# A nanobody on the helical face of a TetR family regulator

The binder covers a mostly helical surface of a Streptomyces protein containing a TetR family C-terminal domain. One side of the site runs from Met34 to Leu49 and continues into a loop. The other runs from Thr100 to Gln117 and includes the glutamines at 106, 110 and 113. Thr65, Glu68, Met69 and Asn83 also line the site.

Target sequence: MNGSEASIGCLQTSTATVPARMVASRQALLTFAMDFAAEQTTRRISRSLEELGDPPHPRDVLRLTLTEMLPLHADARATSRMNAAYVVEALHDEKVFARTRDAMAQGRLQIEQLIRQAIVDGHIDSTRDPATETNLLLALTGFATLIELNVIDPRDALKAVDQHLDRLFG

Starting nanobody (VHH): QVQLVESGGGLVQAGGSLRLSCVVSGSVFKINGHGWYRQAPGKQRELVAAIFIGGNTEYVDSVKGRFTISKDNAKKTVYLQMNSLKPEDTADYFCNLGPLLPFMPSVWGQGTQVTVSS

Co-folded model of the target and the binder:
């Protein structure tokens, strides 16, 4: 069969993607890496939150959350890159998709509830829509790509984050 | 490292009550939101109740008024008080430590079985 060149060529050109039988190994590795990154990030944020007071002001909590999602230091950059890889895997694996969707939905809900409480406490104007404001905050994580590709200076991303938070809490 | 250990599941008659407990190891307990999820055979895992950093709670409609989520910061424990149990509440119940960052995975416990008989 002309398949000797095609079949061997497919194997030899090995520019082909990871074989299907290796998917579980790749998935397992990415899941382990994400779980480890989540634990390390949680510890880092916990320490920072303890330094912000008790209870911390919601603006400070949101700023910390957003800046930890940006590649502004080595650990946050590693987390950002790993998250991007996990999202790509989610597009090809239903279990990873479900885990990723659930994690994102939970995280989004936590931010929304923080905003709702900030409105009750008078830190944010009551005419603001919590769901919309949450989506706008999450959109700022798009700065990660711009920073990684050197399209913008990290200081410009931080300035934009701070200006947005001042508007929200202003 | 963070570990979640659930307890309190078991067999109970309809109309009865159970209290689920989830002990969270580590210092991160007080700063993360927590949730209880359940998964019935052949169904997708669903959120049952959540408690957030600020103390606000959320419940799926089918358990409102019957279930109460709470936490004890000193004991690093999250509770789910389940009253007026129905056969439809039969499921594996999982404790969840919610992510502070939206793209990060949650941390899950092993689960505890709740069976509600007629």
């Amino acid at each position: 069969m002309n398949g000797s060149e095609a079949s061997i060529g497919c194997l030899q050109t090995s520019t082909a993607t990871v074989p299907a039988r290796m998917v579980a190994s790749r998935q397992a590795l990415l899941t382990f890496a994400m779980d480890f990154a989540a634990e390390q990030t949680t510890r880092r944020i916990s320490r920072s939150l303890e330094e912000l007071g008790d209870p911390p002001h919601p603006r400070d909590v949101l700023r910390l959350t957003l800046t930890e999602m940006l590649p502004l230091h080595a650990d946050a950059r590693a987390t950002s890159r790993m998250n991007a890889a996990y999202v790509v895997e989610a597009l090809h694996d239903e279990k990873v998709f479900a885990r990723t969707r659930d994690a994102m939905a939970q995280g989004r809900l936590q931010i929304e509830q923080l905003i709702r409480q900030a409105i009750v406490d008078g830190h944010i104007d009551s005419t603001r829509d919590p769901a919309t404001e949450t989506n706008l905050l999450l959109a700022l994580t798009g700065f990660a790509t711009l920073i990684e590709l050197n399209v913008i200076d990290p200081r410009d991303a931080l300035k934009a984050v701070d200006q947005h938070l001042d508007r929200l809490f202003g | 490292q963070v570990q979640l250990v659930e307890s309190g599941g078991g067999l109970v008659q309809a109309g009865g009550s159970l209290r689920l407990s989830c002990v969270v190891s580590g210092s991160v307990f007080k700063i993360n939101g927590h949730g209880w999820y359940r998964q019935a055979p052949g169904k997708q895992r669903e959120l049952v109740a959540a408690i957030f950093i600020g103390g606000n709670t959320e419940y799926v409609d089918s358990v409102k008024g019957r279930f109460t989520i709470s936490k004890d910061n000193a004991k690093k424990t999250v509770y789910l008080q389940m009253n007026s149990l129905k056969p439809e509440d039969t499921a594996d119940y999982f404790c969840n430590l919610g992510p502070l960052l939206p793209f990060m995975p949650s941390v899950w416990g092993q689960g505890t079985q709740v069976t509600v008989s007629s």

Residues are numbered sequentially along each chain, without an antibody numbering scheme. All structures are computed, and each edit's effect is inferred from the modelled interface rather than measured. Each variant is compared with the parent sequence, the best design up to that point.

## CDR2 near target Leu114

The Ile53Val substitution is predicted to be neutral for affinity. Binder Ile53 has no steady contact with the target, and the shorter valine only grazes target Gln113 and Leu114. There seems to be little here for a one-carbon trim to disturb. The starting design remains the parent sequence.

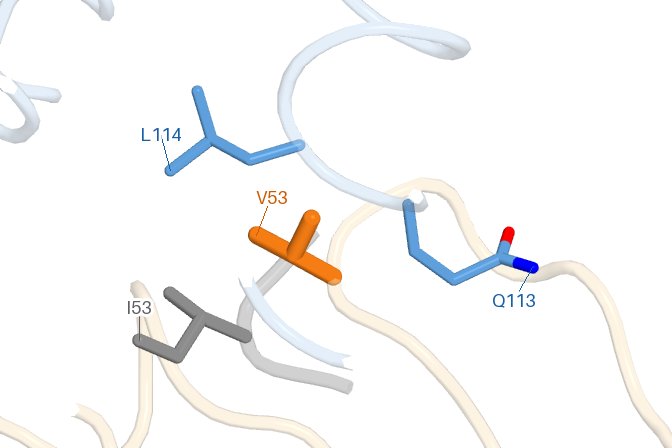
Ile53Val beside target Gln113 and Leu114, with the old side chain in gray, the new one in orange and target residues in blue. Only one of the repeated predictions is pictured each time, with dashes for its possible hydrogen bonds; the description keeps to bonds found in a majority of the models.

## The CDR3 tip near target Asn83

According to the prediction, Phe103His makes the binder no better or worse at holding the target. Histidine keeps the phenylalanine's contacts with target Met69, Asn83 and Met104, and its polar ring adds a hydrogen bond to Asn83. Elsewhere, binder Met104 reaches target Met34, while framework Tyr37 loses its hydrogen bond to target Gln106. These changes may offset one another, and the edit is not kept.

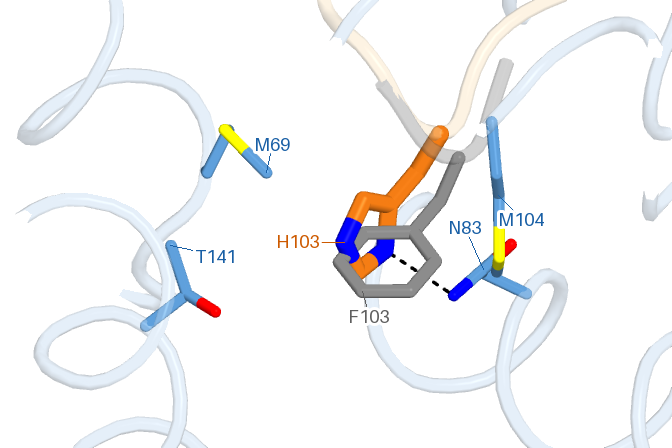
Phe103His with target Met69, Asn83, Met104 and Thr141.

In our computational screen, Phe103Thr is predicted to leave binding about the same. The small threonine gives up both target methionines but touches Asn83 and hydrogen-bonds to it. Binder Ser27 gains a hydrogen bond to target Ser46 and binder Ile53 meets target Leu114, while binder Leu101 leaves target Ile45. A ring appears optional at position 103, and the parent sequence stands.

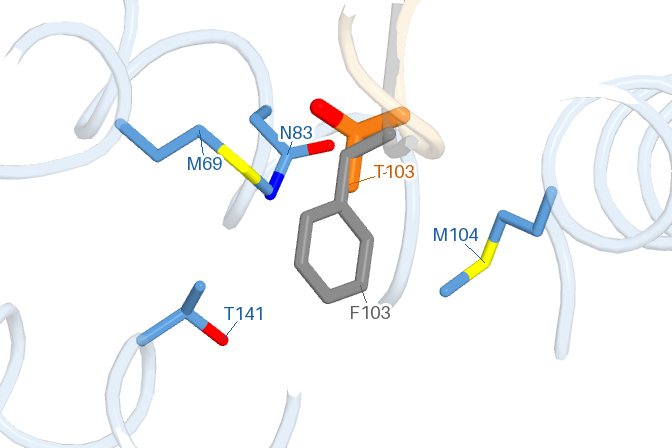
Phe103Thr with target Met69, Asn83, Met104 and Thr141.

## CDR1 and the glutamine-rich helix

If the binder is given Ile31Asp, it is expected to bind the target much as before. The CDR1 isoleucine rests against target Ser46 and Leu49, whereas aspartate keeps only Leu49. The backbone hydrogen bond from binder Gly33 to target Gln110 goes, but new contacts include a hydrogen bond from binder Asn96 to target Gln106. Such adjustments may explain why a charge is tolerated. The edit is set aside.

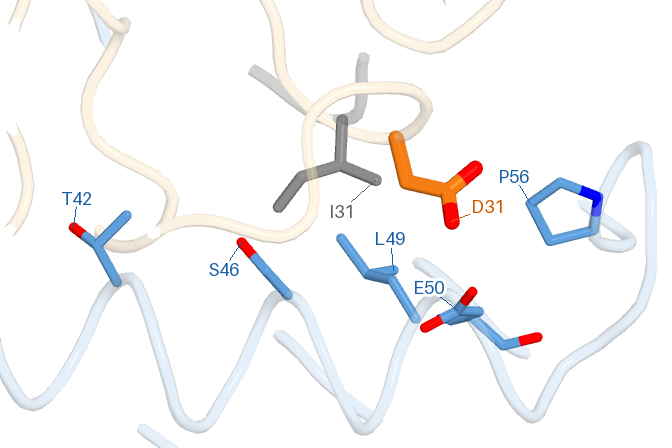
Ile31Asp with target Thr42, Ser46, Leu49, Glu50 and Pro56.

For the Asn96Tyr variant, predicted binding is on a par with the parent sequence, which stays. Both side chains at this CDR3 position merely brush target Gln106, so the large ring finds no real partner. Binder Tyr37 loses its bond to that glutamine, while binder Ile53 and Pro102 gain contacts with target Leu114 and Met104, respectively.

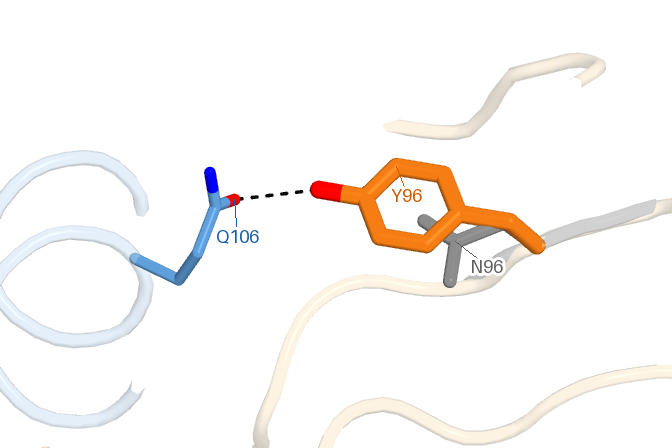
Asn96Tyr beside target Gln106, with the old binder laid onto the new pose.

The Phe52Tyr substitution has essentially no effect on predicted affinity and is not kept. In CDR2, phenylalanine lies across target Leu109, Gln110 and Gln113, but the more polar tyrosine retains only Gln113. The Tyr37 hydrogen bond also goes, as do the contacts of binder Leu101 with target Thr41 and Glu68. The contacts alone do not explain why these losses cost so little.

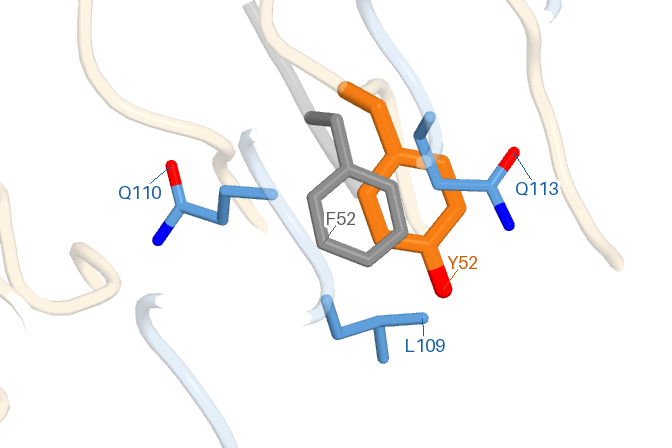
Phe52Tyr with target Leu109, Gln110 and Gln113.

## Along the CDR3 loop

According to the prediction, Phe103Trp leaves the binder's hold on the target unchanged. The larger ring meets the same target residues, Met69, Asn83 and Met104. With histidine, threonine and tryptophan all tolerated, this position seems permissive in both size and polarity. Phenylalanine stays.

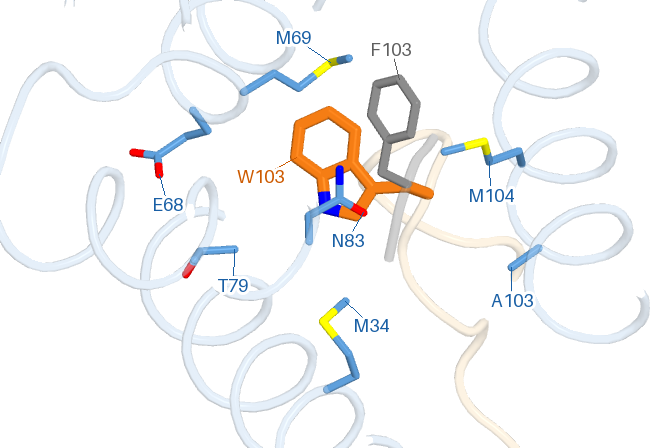
Phe103Trp among target residues including Met69, Asn83 and Met104.

In our computational screen, Leu100Asp is predicted to weaken binding. Binder Leu100 sits against target Ile45, and with aspartate the complex can no longer be modelled with confidence. A likely reason is that a carboxylate pays heavily for giving up water beside a hydrocarbon side chain that offers nothing in return. The edit is dropped.

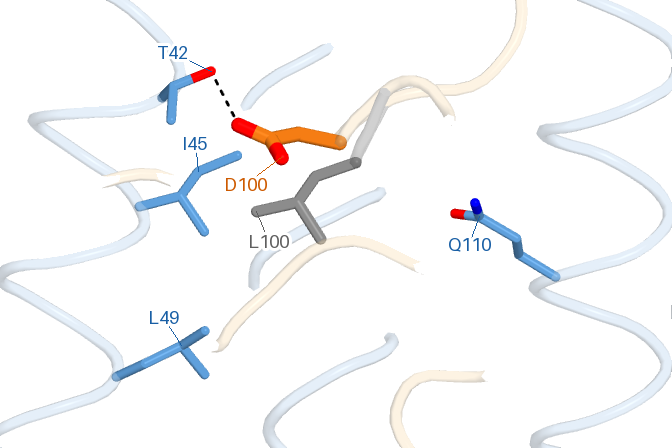
Leu100Asp with target Thr42, Ile45, Leu49 and Gln110.

If the binder is given Met104Gly, it is expected to bind no differently. Its methionine covers target Ala37 and Ala38, while glycine makes only glancing contact with target Met34 and Ala103. Binder Leu101 also leaves target Glu68, and binder Pro102 leaves target Gly107. Removing the whole side chain has so little effect that it is probably not an anchor. The parent sequence is unchanged.

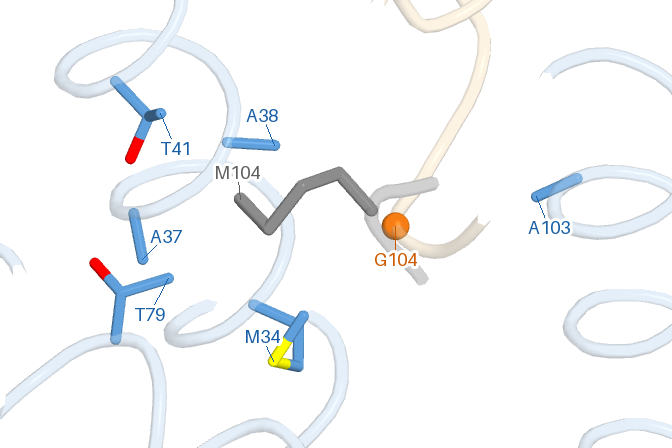
Met104Gly among target residues including Met34, Ala37, Ala38 and Ala103.

## CDR2 near target Gln113

The Phe52Arg variant is computed to bind about as well as the parent sequence and is not carried forward. Like tyrosine, arginine keeps target Gln113 and gives up Leu109 and Gln110. Elsewhere, binder Gln1 hydrogen-bonds to target Arg43, and binder Ile53 and Met104 reach target Leu114 and Met34, respectively. The broader footprint of phenylalanine appears dispensable.

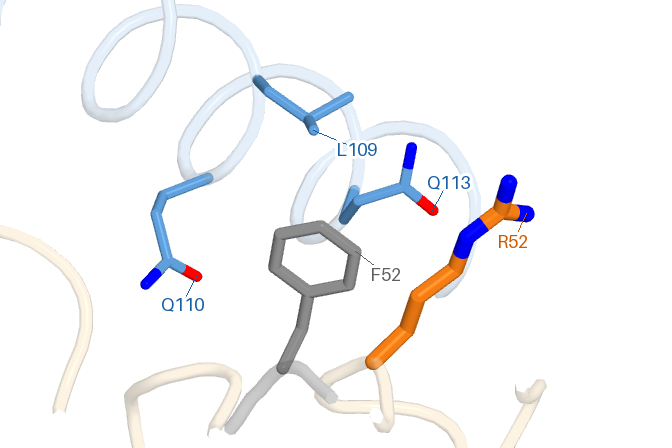
Phe52Arg with target Leu109, Gln110 and Gln113.

The Glu58Asp substitution is neutral with respect to predicted affinity. Binder Glu58 touches target Gln113 and hydrogen-bonds to it, but aspartate, one methylene shorter, has no lasting contact. Binder Tyr37 and Leu101 lose target Gln106 and Glu68, respectively, and binder Met104 gains target Thr41. The glutamate's bond may be worth little because water can replace it. The parent sequence keeps Glu58.

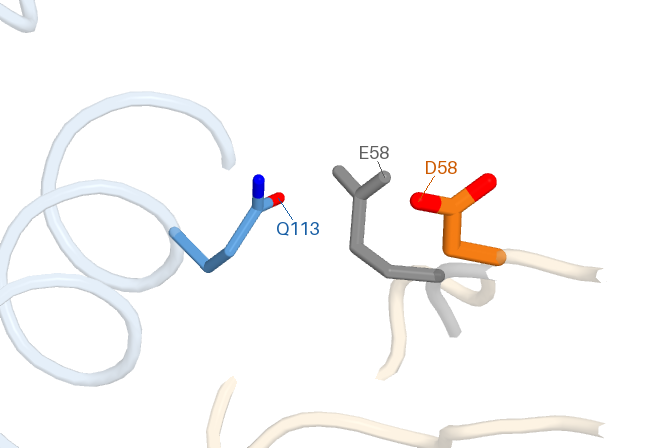
Glu58Asp beside target Gln113.

## CDR3 from tip to base

According to the prediction, Pro102Ala neither tightens nor loosens the binder's hold. The proline nestles among target Met69, Gly107, Ile111 and Leu138. Alanine loses that packing but keeps the backbone-to-backbone hydrogen bond with target Met104. Binder Ile31 gains target Thr42 and Ile45, while binder Leu101 and Pro105 each lose a contact. The backbone may matter more here than the ring, though this variant does not test that bond. Proline stays.

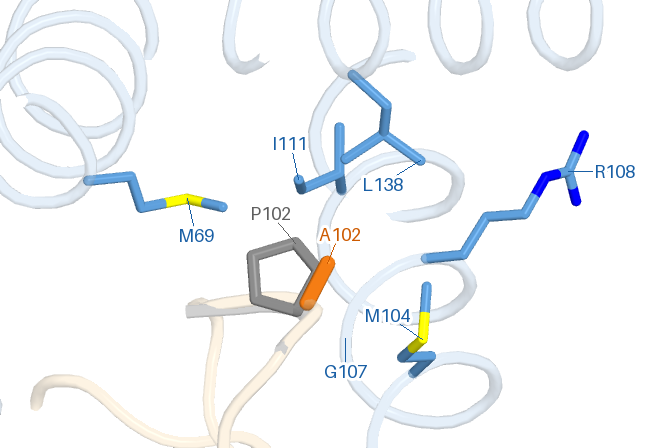
Pro102Ala among target residues including Met69, Met104, Gly107, Ile111 and Leu138.

In our computational screen, Pro105Arg is predicted to leave binding unchanged. The proline's nonpolar contacts with target Met34 and Ala38 give way to a salt bridge with target Asp35. Ion pairs near solvent often yield little net energy, which could account for the even trade. The edit is not adopted.

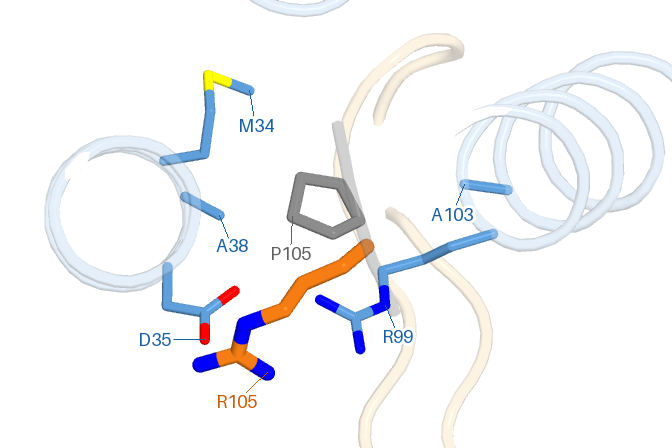
Pro105Arg among target residues including Met34, Asp35 and Ala38.

If the binder is given Ser106Asn, it is expected to bind much like the parent sequence, which is retained. Binder Ser106 only skims target Gln106, and the longer asparagine forms a hydrogen bond with it. Both amides could bond to water instead, so pairing them may gain little.

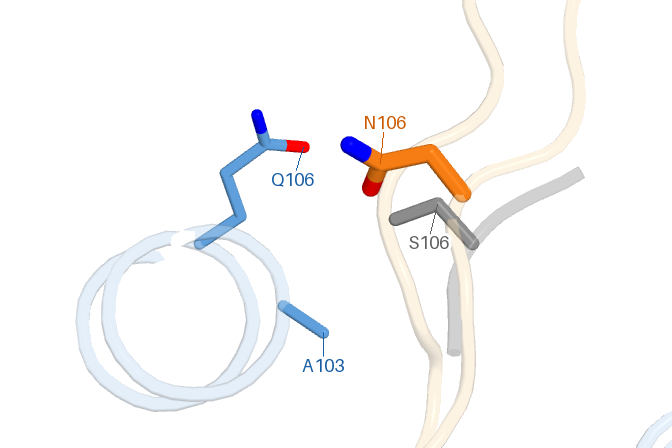
Ser106Asn with target Ala103 and Gln106.

For the Gly98Ser variant, predicted binding shows a large gain over the parent sequence. Binder Gly98 makes only faint contact with target Gln106 and Gln110, whereas serine fits against both and hydrogen-bonds to Gln106. Binder Tyr37 and Pro99 lose their contacts with that glutamine.

The wider interface shifts too. Binder Leu100 moves from target Ile45 to Thr65, binder Ile31 takes up Ile45, and framework Asn73 hydrogen-bonds to target Asp54. Since a new bond to Gln106 does little in Ser106Asn, the benefit may come from filling a gap and restricting a flexible glycine backbone, which could seat the loop differently. This variant becomes the parent sequence.

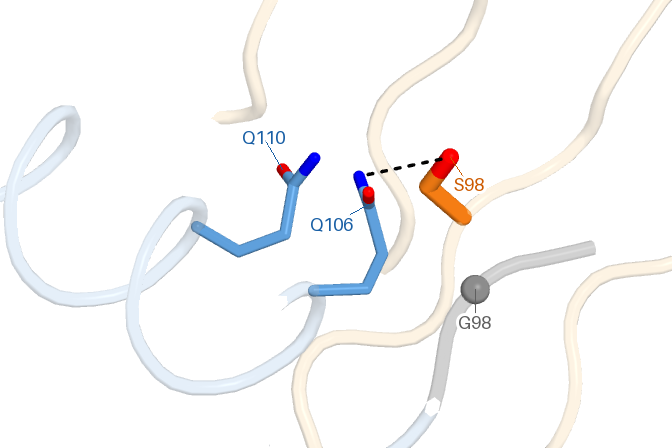
Gly98Ser with target Gln106 and Gln110.

## CDR2 along target Gln113 to Gln117

The Asn56Leu substitution reduces predicted affinity relative to the new parent sequence. Binder Asn56 hydrogen-bonds to both the backbone and the side chain of target Gln113, and touches Gln117. Leucine lies against target Arg116 and Gln117 but cannot make those bonds. This polar patch seems to suit an amide better than a hydrocarbon of similar size, so Asn56 stays.

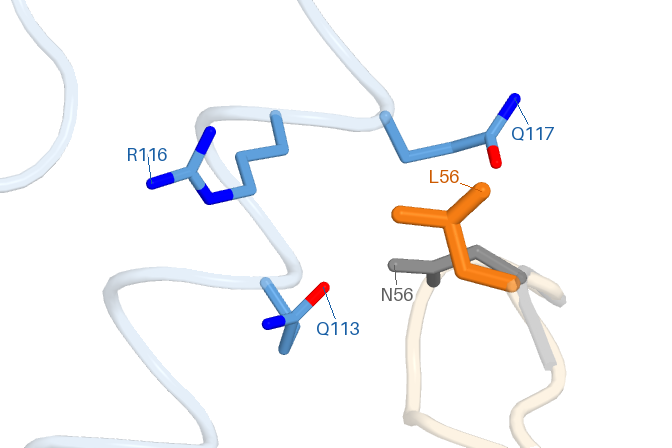
Asn56Leu with target Gln113, Arg116 and Gln117.

According to the prediction, Ile53Lys makes the binder far worse at holding the target. In the current parent sequence, binder Ile53 rests against target Leu114, and lysine leaves no reliable model of the complex. Valine, tolerated in the earlier background, is still nonpolar, whereas lysine probably forces a charge against the leucine. The edit is discarded.

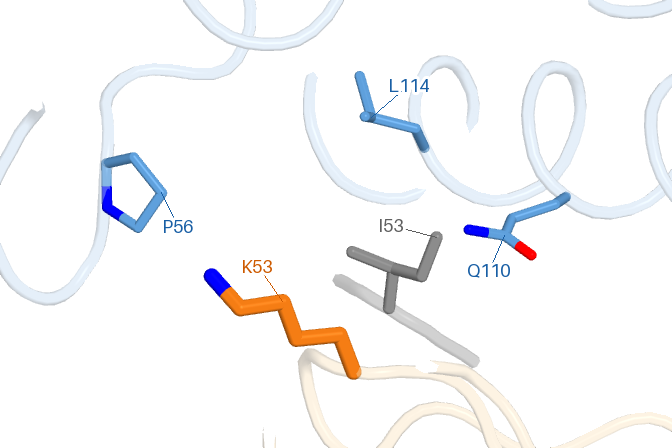
Ile53Lys with target Pro56, Gln110 and Leu114.

## CDR3 near target Ile111

In our computational screen, Leu100Ile is predicted to strengthen binding. With Ser98 present, binder Leu100 contacts target Thr65, Gln110 and Ile111, and isoleucine keeps Gln110 and Ile111. In CDR1, binder Lys30 gains a hydrogen bond to the backbone of target Leu49 and a contact with Pro56. Binder Leu101 and Phe103 lose target Met69 and Thr100, respectively.

Unlike aspartate, isoleucine preserves the position's hydrophobic character. Its branching near the backbone may suit the loop's shape, although the local contacts alone do not explain the gain. The edit is carried forward.

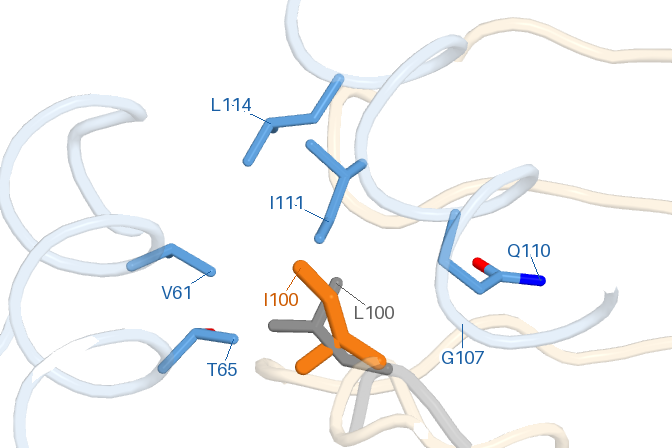
Leu100Ile among target residues including Thr65, Gln110, Ile111 and Leu114.

## What the target wants from a binder

The best design overall is Gly98Ser + Leu100Ile. It is predicted to bind far better than the starting nanobody, and its interface is modelled with confidence.

Final sequence: QVQLVESGGGLVQAGGSLRLSCVVSGSVFKINGHGWYRQAPGKQRELVAAIFIGGNTEYVDSVKGRFTISKDNAKKTVYLQMNSLKPEDTADYFCNLSPILPFMPSVWGQGTQVTVSS

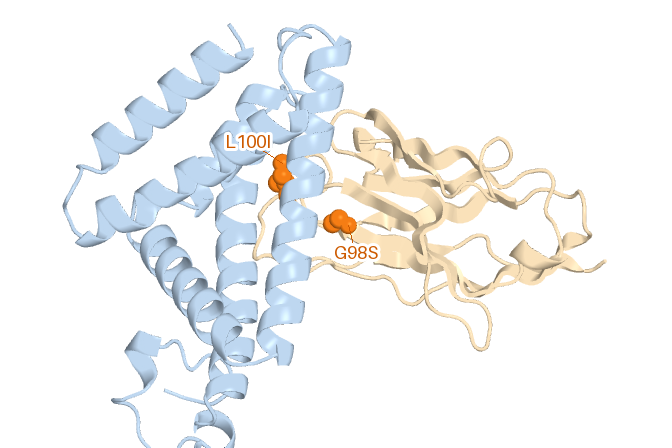
The final complex, with the target in pale blue, the binder in pale orange and the side chains that differ from the start as orange spheres.

The predictions favor serine over glycine at binder position 98, against target Gln106, and a branched hydrophobic residue at 100, where isoleucine meets target Gln110 and Ile111. In CDR2, they favor a nonpolar side chain at 53 against target Leu114 and a hydrogen-bonding one at 56 for target Gln113.

The final model also has binder Leu101 against target Thr65 and Glu68, the Pro102 backbone bonded to target Met104, and binder Lys30 bonded to the backbone of target Leu49, Leu52 and Gly53. No variant directly tests these interactions. Binder positions 31, 52, 58, 96 and 102 to 106 tolerate the substitutions tried, though only in the starting background.

The predictions argue against charge at the hydrophobic contacts, as with aspartate at binder position 100 or lysine at 53, and against replacing the amide at 56 with a hydrocarbon. They also give little reason to chase an isolated hydrogen bond or salt bridge from positions 103, 105 or 106, where such additions leave computed binding about the same.